User: What is the starting design, and how does it sit on its target, a HIT domain-containing protein from Cohaesibacter?

Target: MSQFTLDPQLGADSLPLLELDLCTLRVMNDATYPWILMVPKQAGLAELIDLSIEDQHRLTDEIRAVSTALQAVTKCDKLNVAALGNMVRQLHIHVIARFEGDAAWPGPVWGKVPAVAYDEMDGNALIADMKRAIMAEL

Starting nanobody: QVQLQESGGGLVQAGGSLRLSCAVSGITVSDHVLYWYRQAPGKQRELVAIILESGVRFYADSAKGRFTISRDNTKNTVYLQMDNLKPEDTAVYYCNAKVEGVHYWGQGTQVTVSS

Here is the predicted structure of the unmutated complex.
Amino acid sequence: MSQFTLDPQLGADSLPLLELDLCTLRVMNDATYPWILMVPKQAGLAELIDLSIEDQHRLTDEIRAVSTALQAVTKCDKLNVAALGNMVRQLHIHVIARFEGDAAWPGPVWGKVPAVAYDEMDGNALIADMKRAIMAEL
Amino acid sequence: QVQLQESGGGLVQAGGSLRLSCAVSGITVSDHVLYWYRQAPGKQRELVAIILESGVRFYADSAKGRFTISRDNTKNTVYLQMDNLKPEDTAVYYCNAKVEGVHYWGQGTQVTVSS
Repeated sequence: MSQFTLDPQLGADSLPLLELDLCTLRVMNDATYPWILMVPKQAGLAELIDLSIEDQHRLTDEIRAVSTALQAVTKCDKLNVAALGNMVRQLHIHVIARFEGDAAWPGPVWGKVPAVAYDEMDGNALIADMKRAIMAEL
Repeated sequence: QVQLQESGGGLVQAGGSLRLSCAVSGITVSDHVLYWYRQAPGKQRELVAIILESGVRFYADSAKGRFTISRDNTKNTVYLQMDNLKPEDTAVYYCNAKVEGVHYWGQGTQVTVSS
């Protein structure tokens, strides 16, 4: 079995957040939307069904924890949970806080506006808040 | 009863600055997420800026680098500092708070940016 390595594009587009049992978590570096990236730490995964059935359930549990935390921290109007692998093949899950009237509302966020990098203070504060909120859910 | 009242709008030339204020009563601004929205004639209302309870801020791409959301907890007031204004910033600006799943709106303040 190959060693797990985060896809370079996913690493370049995001900031480190937290390590869970199954997933490494990151904050997408786009301050337009509060947006968490979840990447299962197993080599060779391209699709959700590449995970064992047990790990698919574990993934769902981790999605719940991240989703609950993101909603609590942001008080968003909706959550979007998605996996799109055409551009980056490595299996990754998006959990995105959506607000009515946000830049892409009511559509999905992809291709709508250019990414807006976090300033360092806002990014660090969001990371700290999300760590605390996710840990409270575990 | 939650109430929000905006002020500070007006007519300004392109490149100018305005500071919008939102006086809030019925809630404590530091305990809630506060928003600025805007709506230009014939357009959908769009989100401009958010300040979370923790003070973390989010901005629309059109506002990044030009607008700053902030709050003064002692005056229970939320601000939007708008710099380098452009004619496309012309809109009614609304302050908003989300309390227990319900959005509360102010009456809005008109910002008009002339070329």

Reply: All structures and binding outcomes here are computed predictions, not measurements. Numbering runs sequentially along each chain, without an antibody scheme.

The nanobody leans on CDR2 and the nearby framework. Its Ser54, Val56 and Arg57 line a target helix bearing Asp122, Ala125, Leu126 and Asp129, while its Phe58 nestles beside the target's Tyr33 and Pro34. Binder residues Tyr35, Leu47 and Ile50 gather around the target's Phe99, and Val33, Glu53, Lys98 and His103 meet the target stretch from Lys75 to Asp77. This design is the first baseline, and each substitution is made in the binder.

User: Is Ser54Thr likely to strengthen binding?

Reply: No, it probably weakens it. Ser54, in CDR2, hydrogen bonds to the target's Asp129. Threonine keeps that bond and also presses against the aspartate. The extra methyl group may be unwelcome so close to a charged carboxylate, despite the added contact.

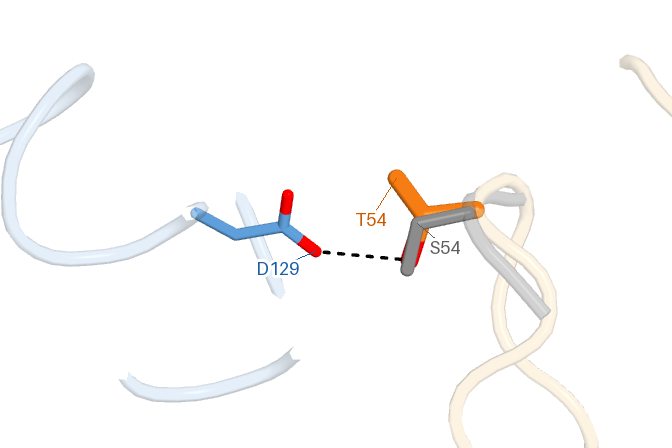
Ser54Thr beside the target's Asp129, with the old side chain in gray, the new one in orange and target residues in blue. Here and below, any dashes link polar atoms that lie close in one sampled model; some don't hold up in repeat predictions, and the text doesn't count them.

User: Could Ser54Gly cost the binder some of its grip on the target?

Reply: Yes, the predicted grip loosens sharply, and the mutant cannot be placed reliably on the target. Glycine has no hydroxyl to offer the target's Asp129 and makes a backbone more flexible. Either change could unsettle this part of CDR2.

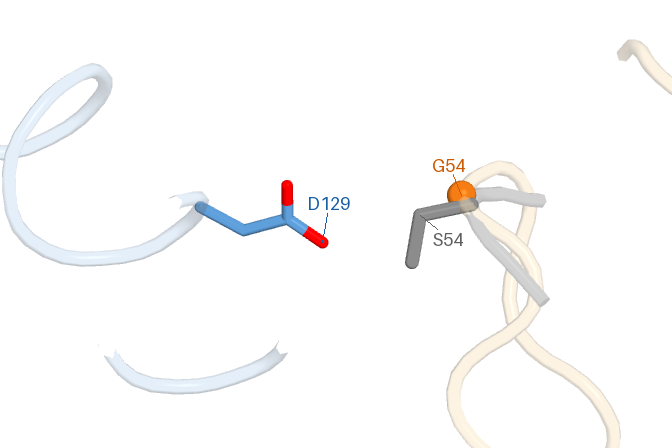
Ser54Gly, shown with the target's Asp129.

User: Is Phe58Met an upgrade over the baseline for binding?

Reply: No, it's predicted to be a sideways move. Phe58, in CDR2, lies against the target's Ala31, Tyr33, Pro34, Tyr118 and Leu126. Methionine reaches all but Leu126, and the backbone of the binder's Arg57 gains a hydrogen bond to the target's Asp122. A flexible nonpolar chain seems able to stand in for the ring, but the baseline keeps Phe58.

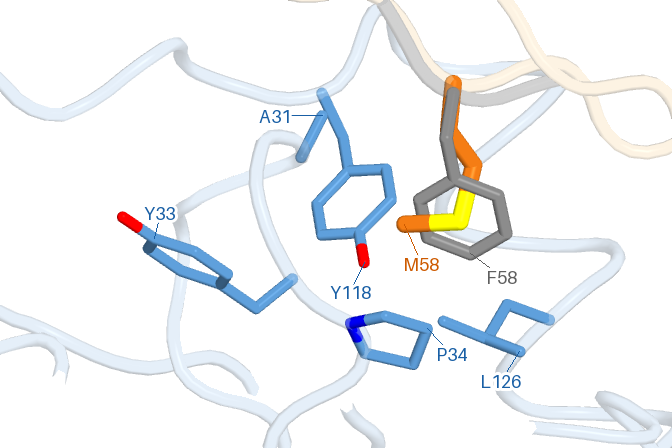
Phe58Met among the target's Ala31, Tyr33, Pro34, Tyr118 and Leu126.

User: Is Val56Phe likely to strengthen binding?

Reply: No, it probably weakens it severely. Val56, in CDR2, rests on Ala125 and Leu126 of the target helix. With phenylalanine, no dependable binding arrangement emerges. Both side chains are hydrophobic, so the likely problem is size: valine may already fill the space against the helix.

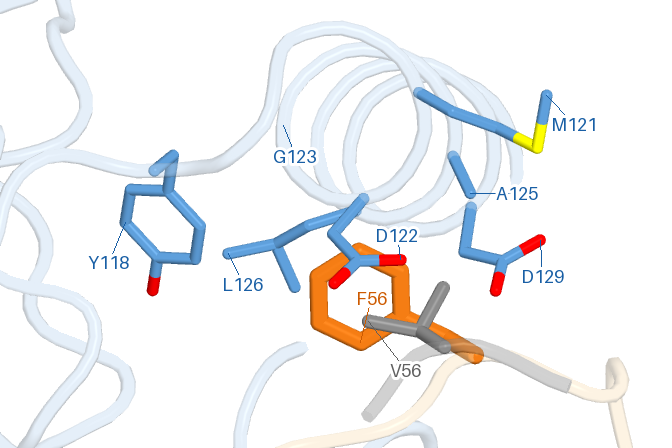
Val56Phe near target residues including Asp122, Ala125, Leu126 and Asp129.

User: Could Ser54Ile loosen the binder's hold?

Reply: Yes, the modelled hold loosens. Isoleucine touches the target's Asp129 but cannot make serine's hydrogen bond, leaving a greasy group beside a charge. Since threonine keeps the bond and also falls behind, the position seems to want both a hydroxyl and a small, unbranched side chain.

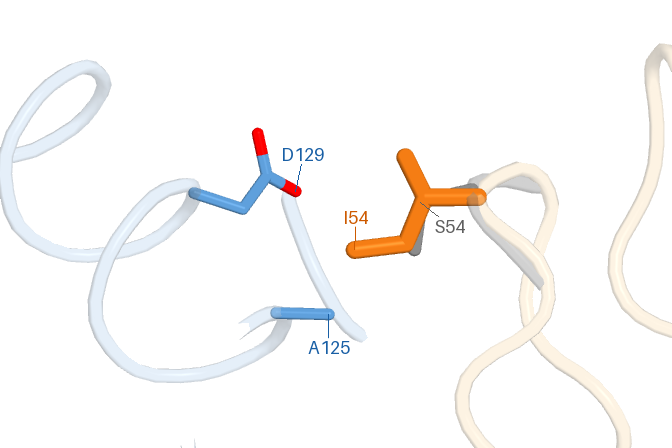
Ser54Ile beside the target's Ala125 and Asp129.

User: Is Tyr35His an upgrade over the baseline?

Reply: Yes, it's a predicted upgrade. Tyr35, in CDR1, leans against the target's Phe99, whereas the smaller histidine only grazes it. Less contact does not itself explain a gain, though a smaller ring might let the surrounding surfaces settle together more comfortably. His35 is carried forward into the new baseline.

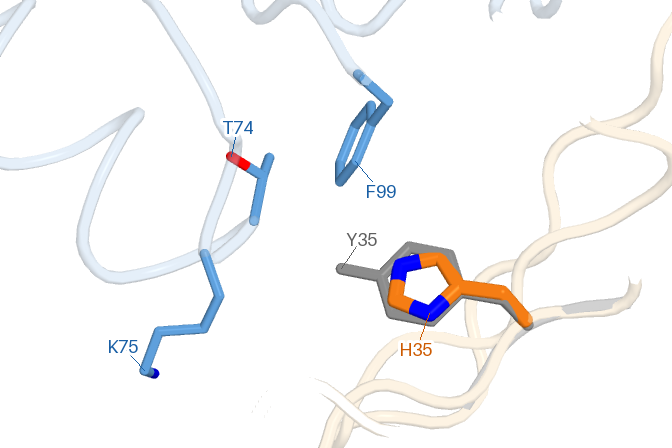
Tyr35His near the target's Thr74, Lys75 and Phe99.

User: Is Phe58Tyr likely to improve binding?

Reply: No, it probably makes it much worse, and the mutant's position on the target becomes uncertain. In this baseline, Phe58 contacts the target's Ala31, Tyr33, Pro34 and Tyr118. Tyrosine adds only a hydroxyl, but that lengthens a rigid side chain and gives it a polar tip. This largely nonpolar niche may lack the room or a hydrogen-bonding partner for it.

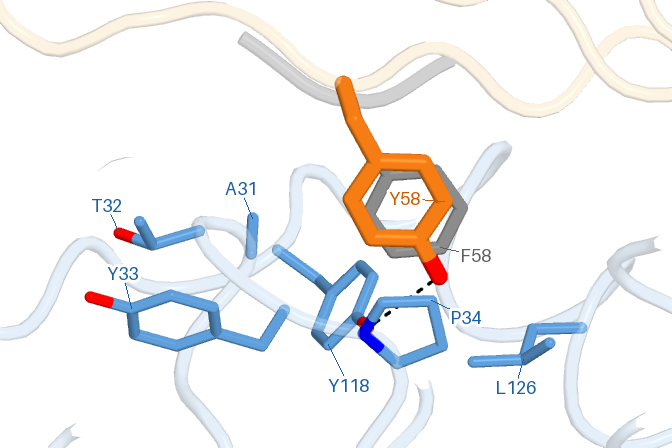
Phe58Tyr among target residues including Ala31, Tyr33, Pro34 and Tyr118.

User: Could Ile50Leu cost the binder some grip?

Reply: No, the predicted grip tightens. At this CDR2 position, isoleucine and leucine both sit against the target's Phe99, so the contact alone does not explain the difference. Leucine has the same size but branches farther from the backbone, which may suit the aromatic ring better. The baseline now carries Tyr35His + Ile50Leu.

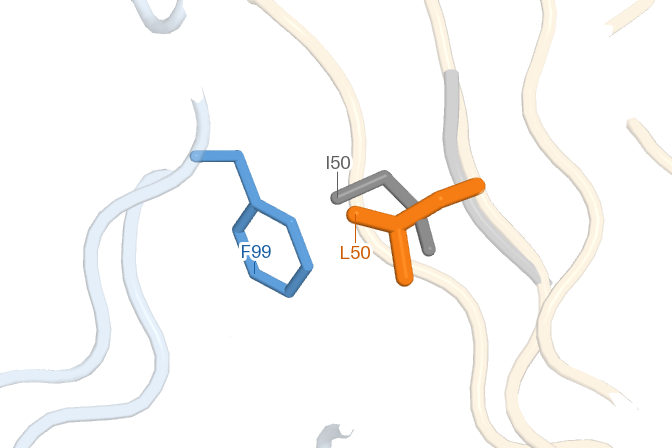
Ile50Leu next to the target's Phe99.

User: Is Glu53Trp an upgrade for binding?

Reply: No, it's predicted to be a major downgrade. Glu53, in CDR2, forms a salt bridge with the target's Lys75, and the tryptophan mutant yields no trustworthy complex. The substitution removes a complementary charge and adds a bulky ring system at once, so either could be responsible.

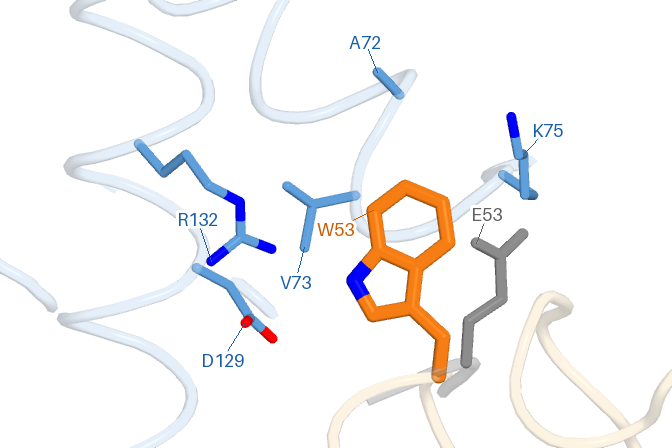
Glu53Trp near target residues including Val73, Lys75, Asp129 and Arg132.

User: Is Gly55Asp likely to strengthen binding?

Reply: No, it probably weakens it greatly. Gly55, in CDR2, only brushes the target's Asp122, as does the new aspartate, while the binder's Phe58 loses touch with the target's Leu126. Those small differences hardly account for the drop. The loop may need glycine's backbone freedom, or the new negative charge may be repelled by the helix's aspartates.

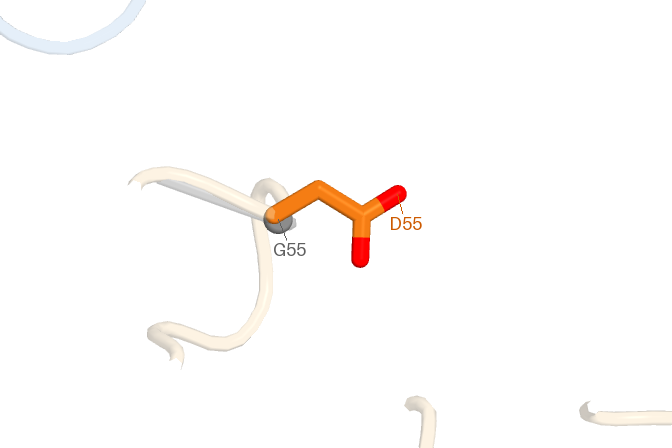
Gly55Asp, with no target residue close enough to be drawn.

User: Could Val56Tyr weaken the binder's grip?

Reply: Yes, the computed grip loosens drastically. Valine fits against the target's Ala125 and Leu126, but tyrosine leaves the binder without a convincing placement. Phenylalanine behaves the same way, which points to aromatic bulk, more than the hydroxyl, as the difficulty.

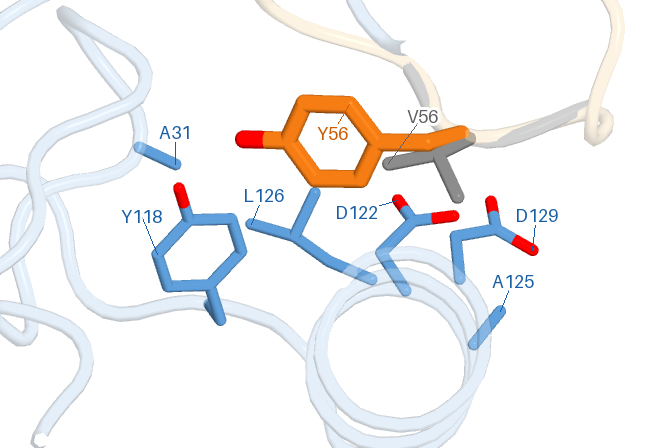
Val56Tyr laid onto the earlier design's pose, near target residues including Asp122, Ala125, Leu126 and Asp129.

User: Is Lys98Arg an upgrade over the baseline?

Reply: No, it's a predicted downgrade. Lys98, in CDR3, hydrogen bonds to the backbone of the target's Lys75 and Cys76 and forms a salt bridge with its Asp77. Arginine keeps all of this and lies more closely against Asp77, but the binder's Phe58 slips off the target's Leu126. The larger charged group may nudge the binder slightly, although the contacts give no clear cause.

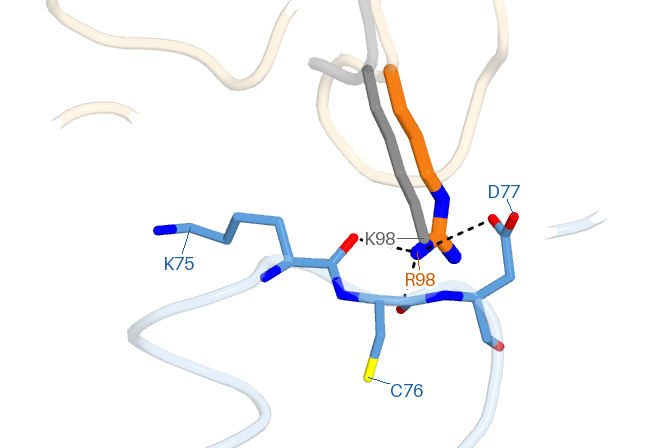
Lys98Arg beside the target's Lys75, Cys76 and Asp77.

User: Is Val33Thr likely to strengthen binding?

Reply: No, it probably weakens it a great deal. The binder's Val33, in CDR1, rests against the target's Lys75. Threonine trades that contact for a hydrogen bond to the backbone of the target's Thr74. The side chains are nearly the same shape, so nonpolar contact here, perhaps with the lysine's carbon chain, seems worth more than the new bond.

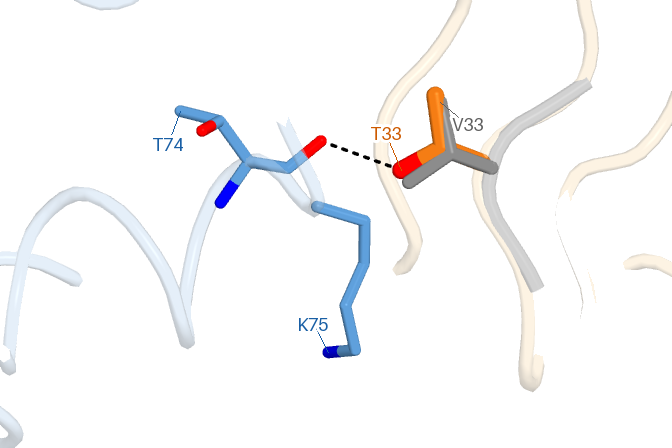
Val33Thr beside the target's Thr74 and Lys75.

User: Could Phe58Leu cost the binder some of its hold?

Reply: No, the predicted hold stays about as before. Leucine keeps phenylalanine's contacts with the target's Ala31, Pro34 and Tyr118 but gives up Tyr33 and Leu126. Together with methionine and tyrosine, this suggests that the niche cares more about a nonpolar occupant than an aromatic one. Phe58 stays in the baseline.

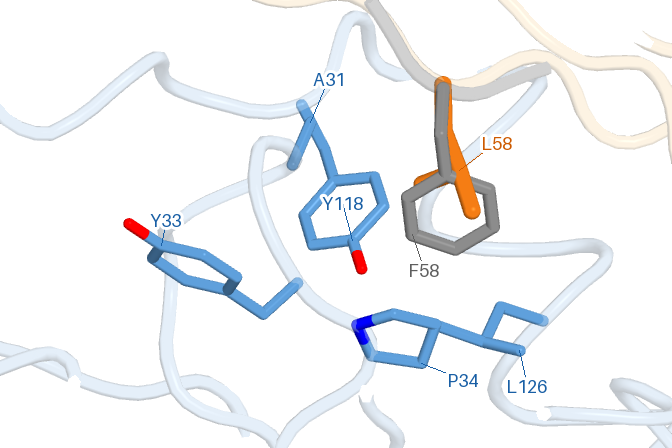
Phe58Leu among the target's Ala31, Tyr33, Pro34, Tyr118 and Leu126.

User: Is Lys98Asn an upgrade for binding?

Reply: No, it's a sideways move in the predictions. The shorter, uncharged asparagine loses lysine's hydrogen bonds and salt bridge, and only skims the target's Lys75 and Asp77. The binder's Arg57 also eases away from the target's Asp122, and Phe58 from the target's Leu126. The contacts do not explain why so little changes. Lysine's bonds may barely repay the cost of taking its charge out of water, which would also fit arginine's failure to help. Lys98 remains.

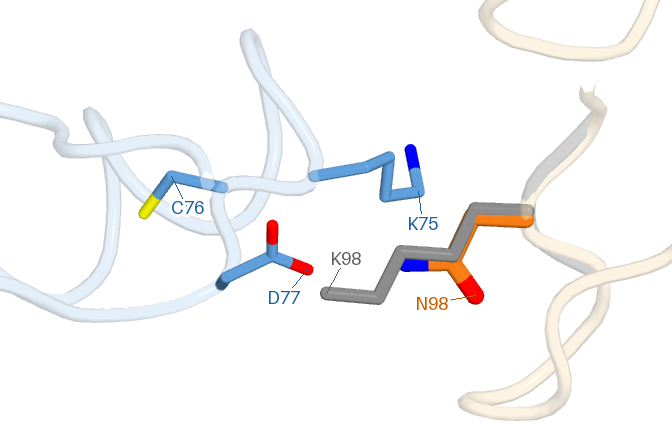
Lys98Asn beside the target's Lys75, Cys76 and Asp77.

User: Is Tyr59Ser likely to strengthen binding?

Reply: No, it's probably neutral. Tyr59, in CDR2, makes only glancing contact with the target's Ala31 and Thr32, and serine does the same. The ring apparently contributes little to the interface. The baseline keeps Tyr59.

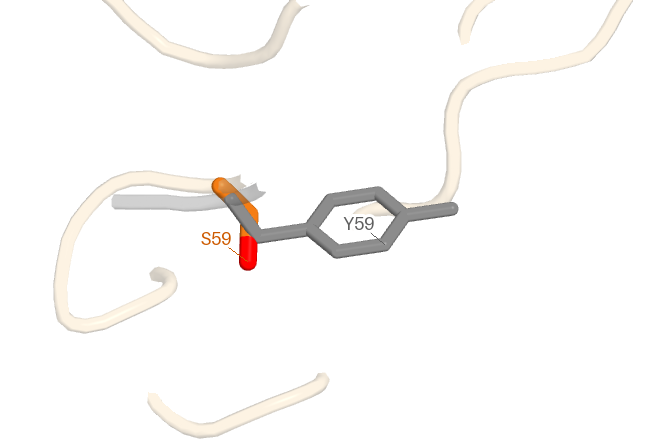
Tyr59Ser, with no target residue close enough to be drawn.

User: Which design comes out best overall?

Reply: The one carrying Tyr35His + Ile50Leu. It is predicted to bind better than the starting design, with moderate confidence in the modelled interface.

Final nanobody: QVQLQESGGGLVQAGGSLRLSCAVSGITVSDHVLHWYRQAPGKQRELVALILESGVRFYADSAKGRFTISRDNTKNTVYLQMDNLKPEDTAVYYCNAKVEGVHYWGQGTQVTVSS

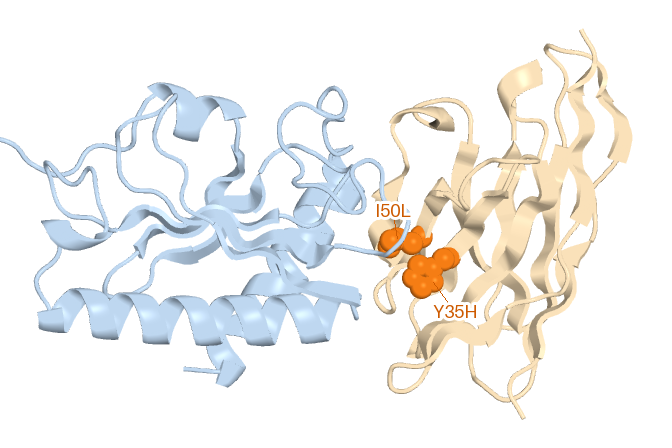
The whole final complex, with the target in pale blue, the binder in pale orange and the side chains that differ from the start as orange spheres.

User: What does this target want from a binder?

Reply: The predictions favor a close-fitting CDR2. Along the target helix, that means a small hydroxyl at binder position 54 for Asp129, glycine at 55, and a compact hydrophobic residue at 56 for Ala125 and Leu126. Position 58 needs a nonpolar side chain, with phenylalanine, methionine and leucine about equal. Around the target's Lys75, they favor the binder's nonpolar Val33 and acidic Glu53. Near the target's Phe99, they prefer leucine at 50 and histidine over tyrosine at 35. Positions 59 and 98 can each take a smaller polar residue with little predicted effect.

The binder's Arg57 also forms salt bridges with the target's Asp119 and Asp122, and its Tyr37 and Leu47 hold the target loop from Phe99 to Asp102, though no substitution tests their importance.

The predictions argue against aromatic bulk at 53 or 56, glycine or branched side chains at 54, aspartate at 55, an added hydroxyl at 33 or 58, and arginine at 98. On this surface, they favor side chains of fitting shape and polarity over ones that simply add contacts.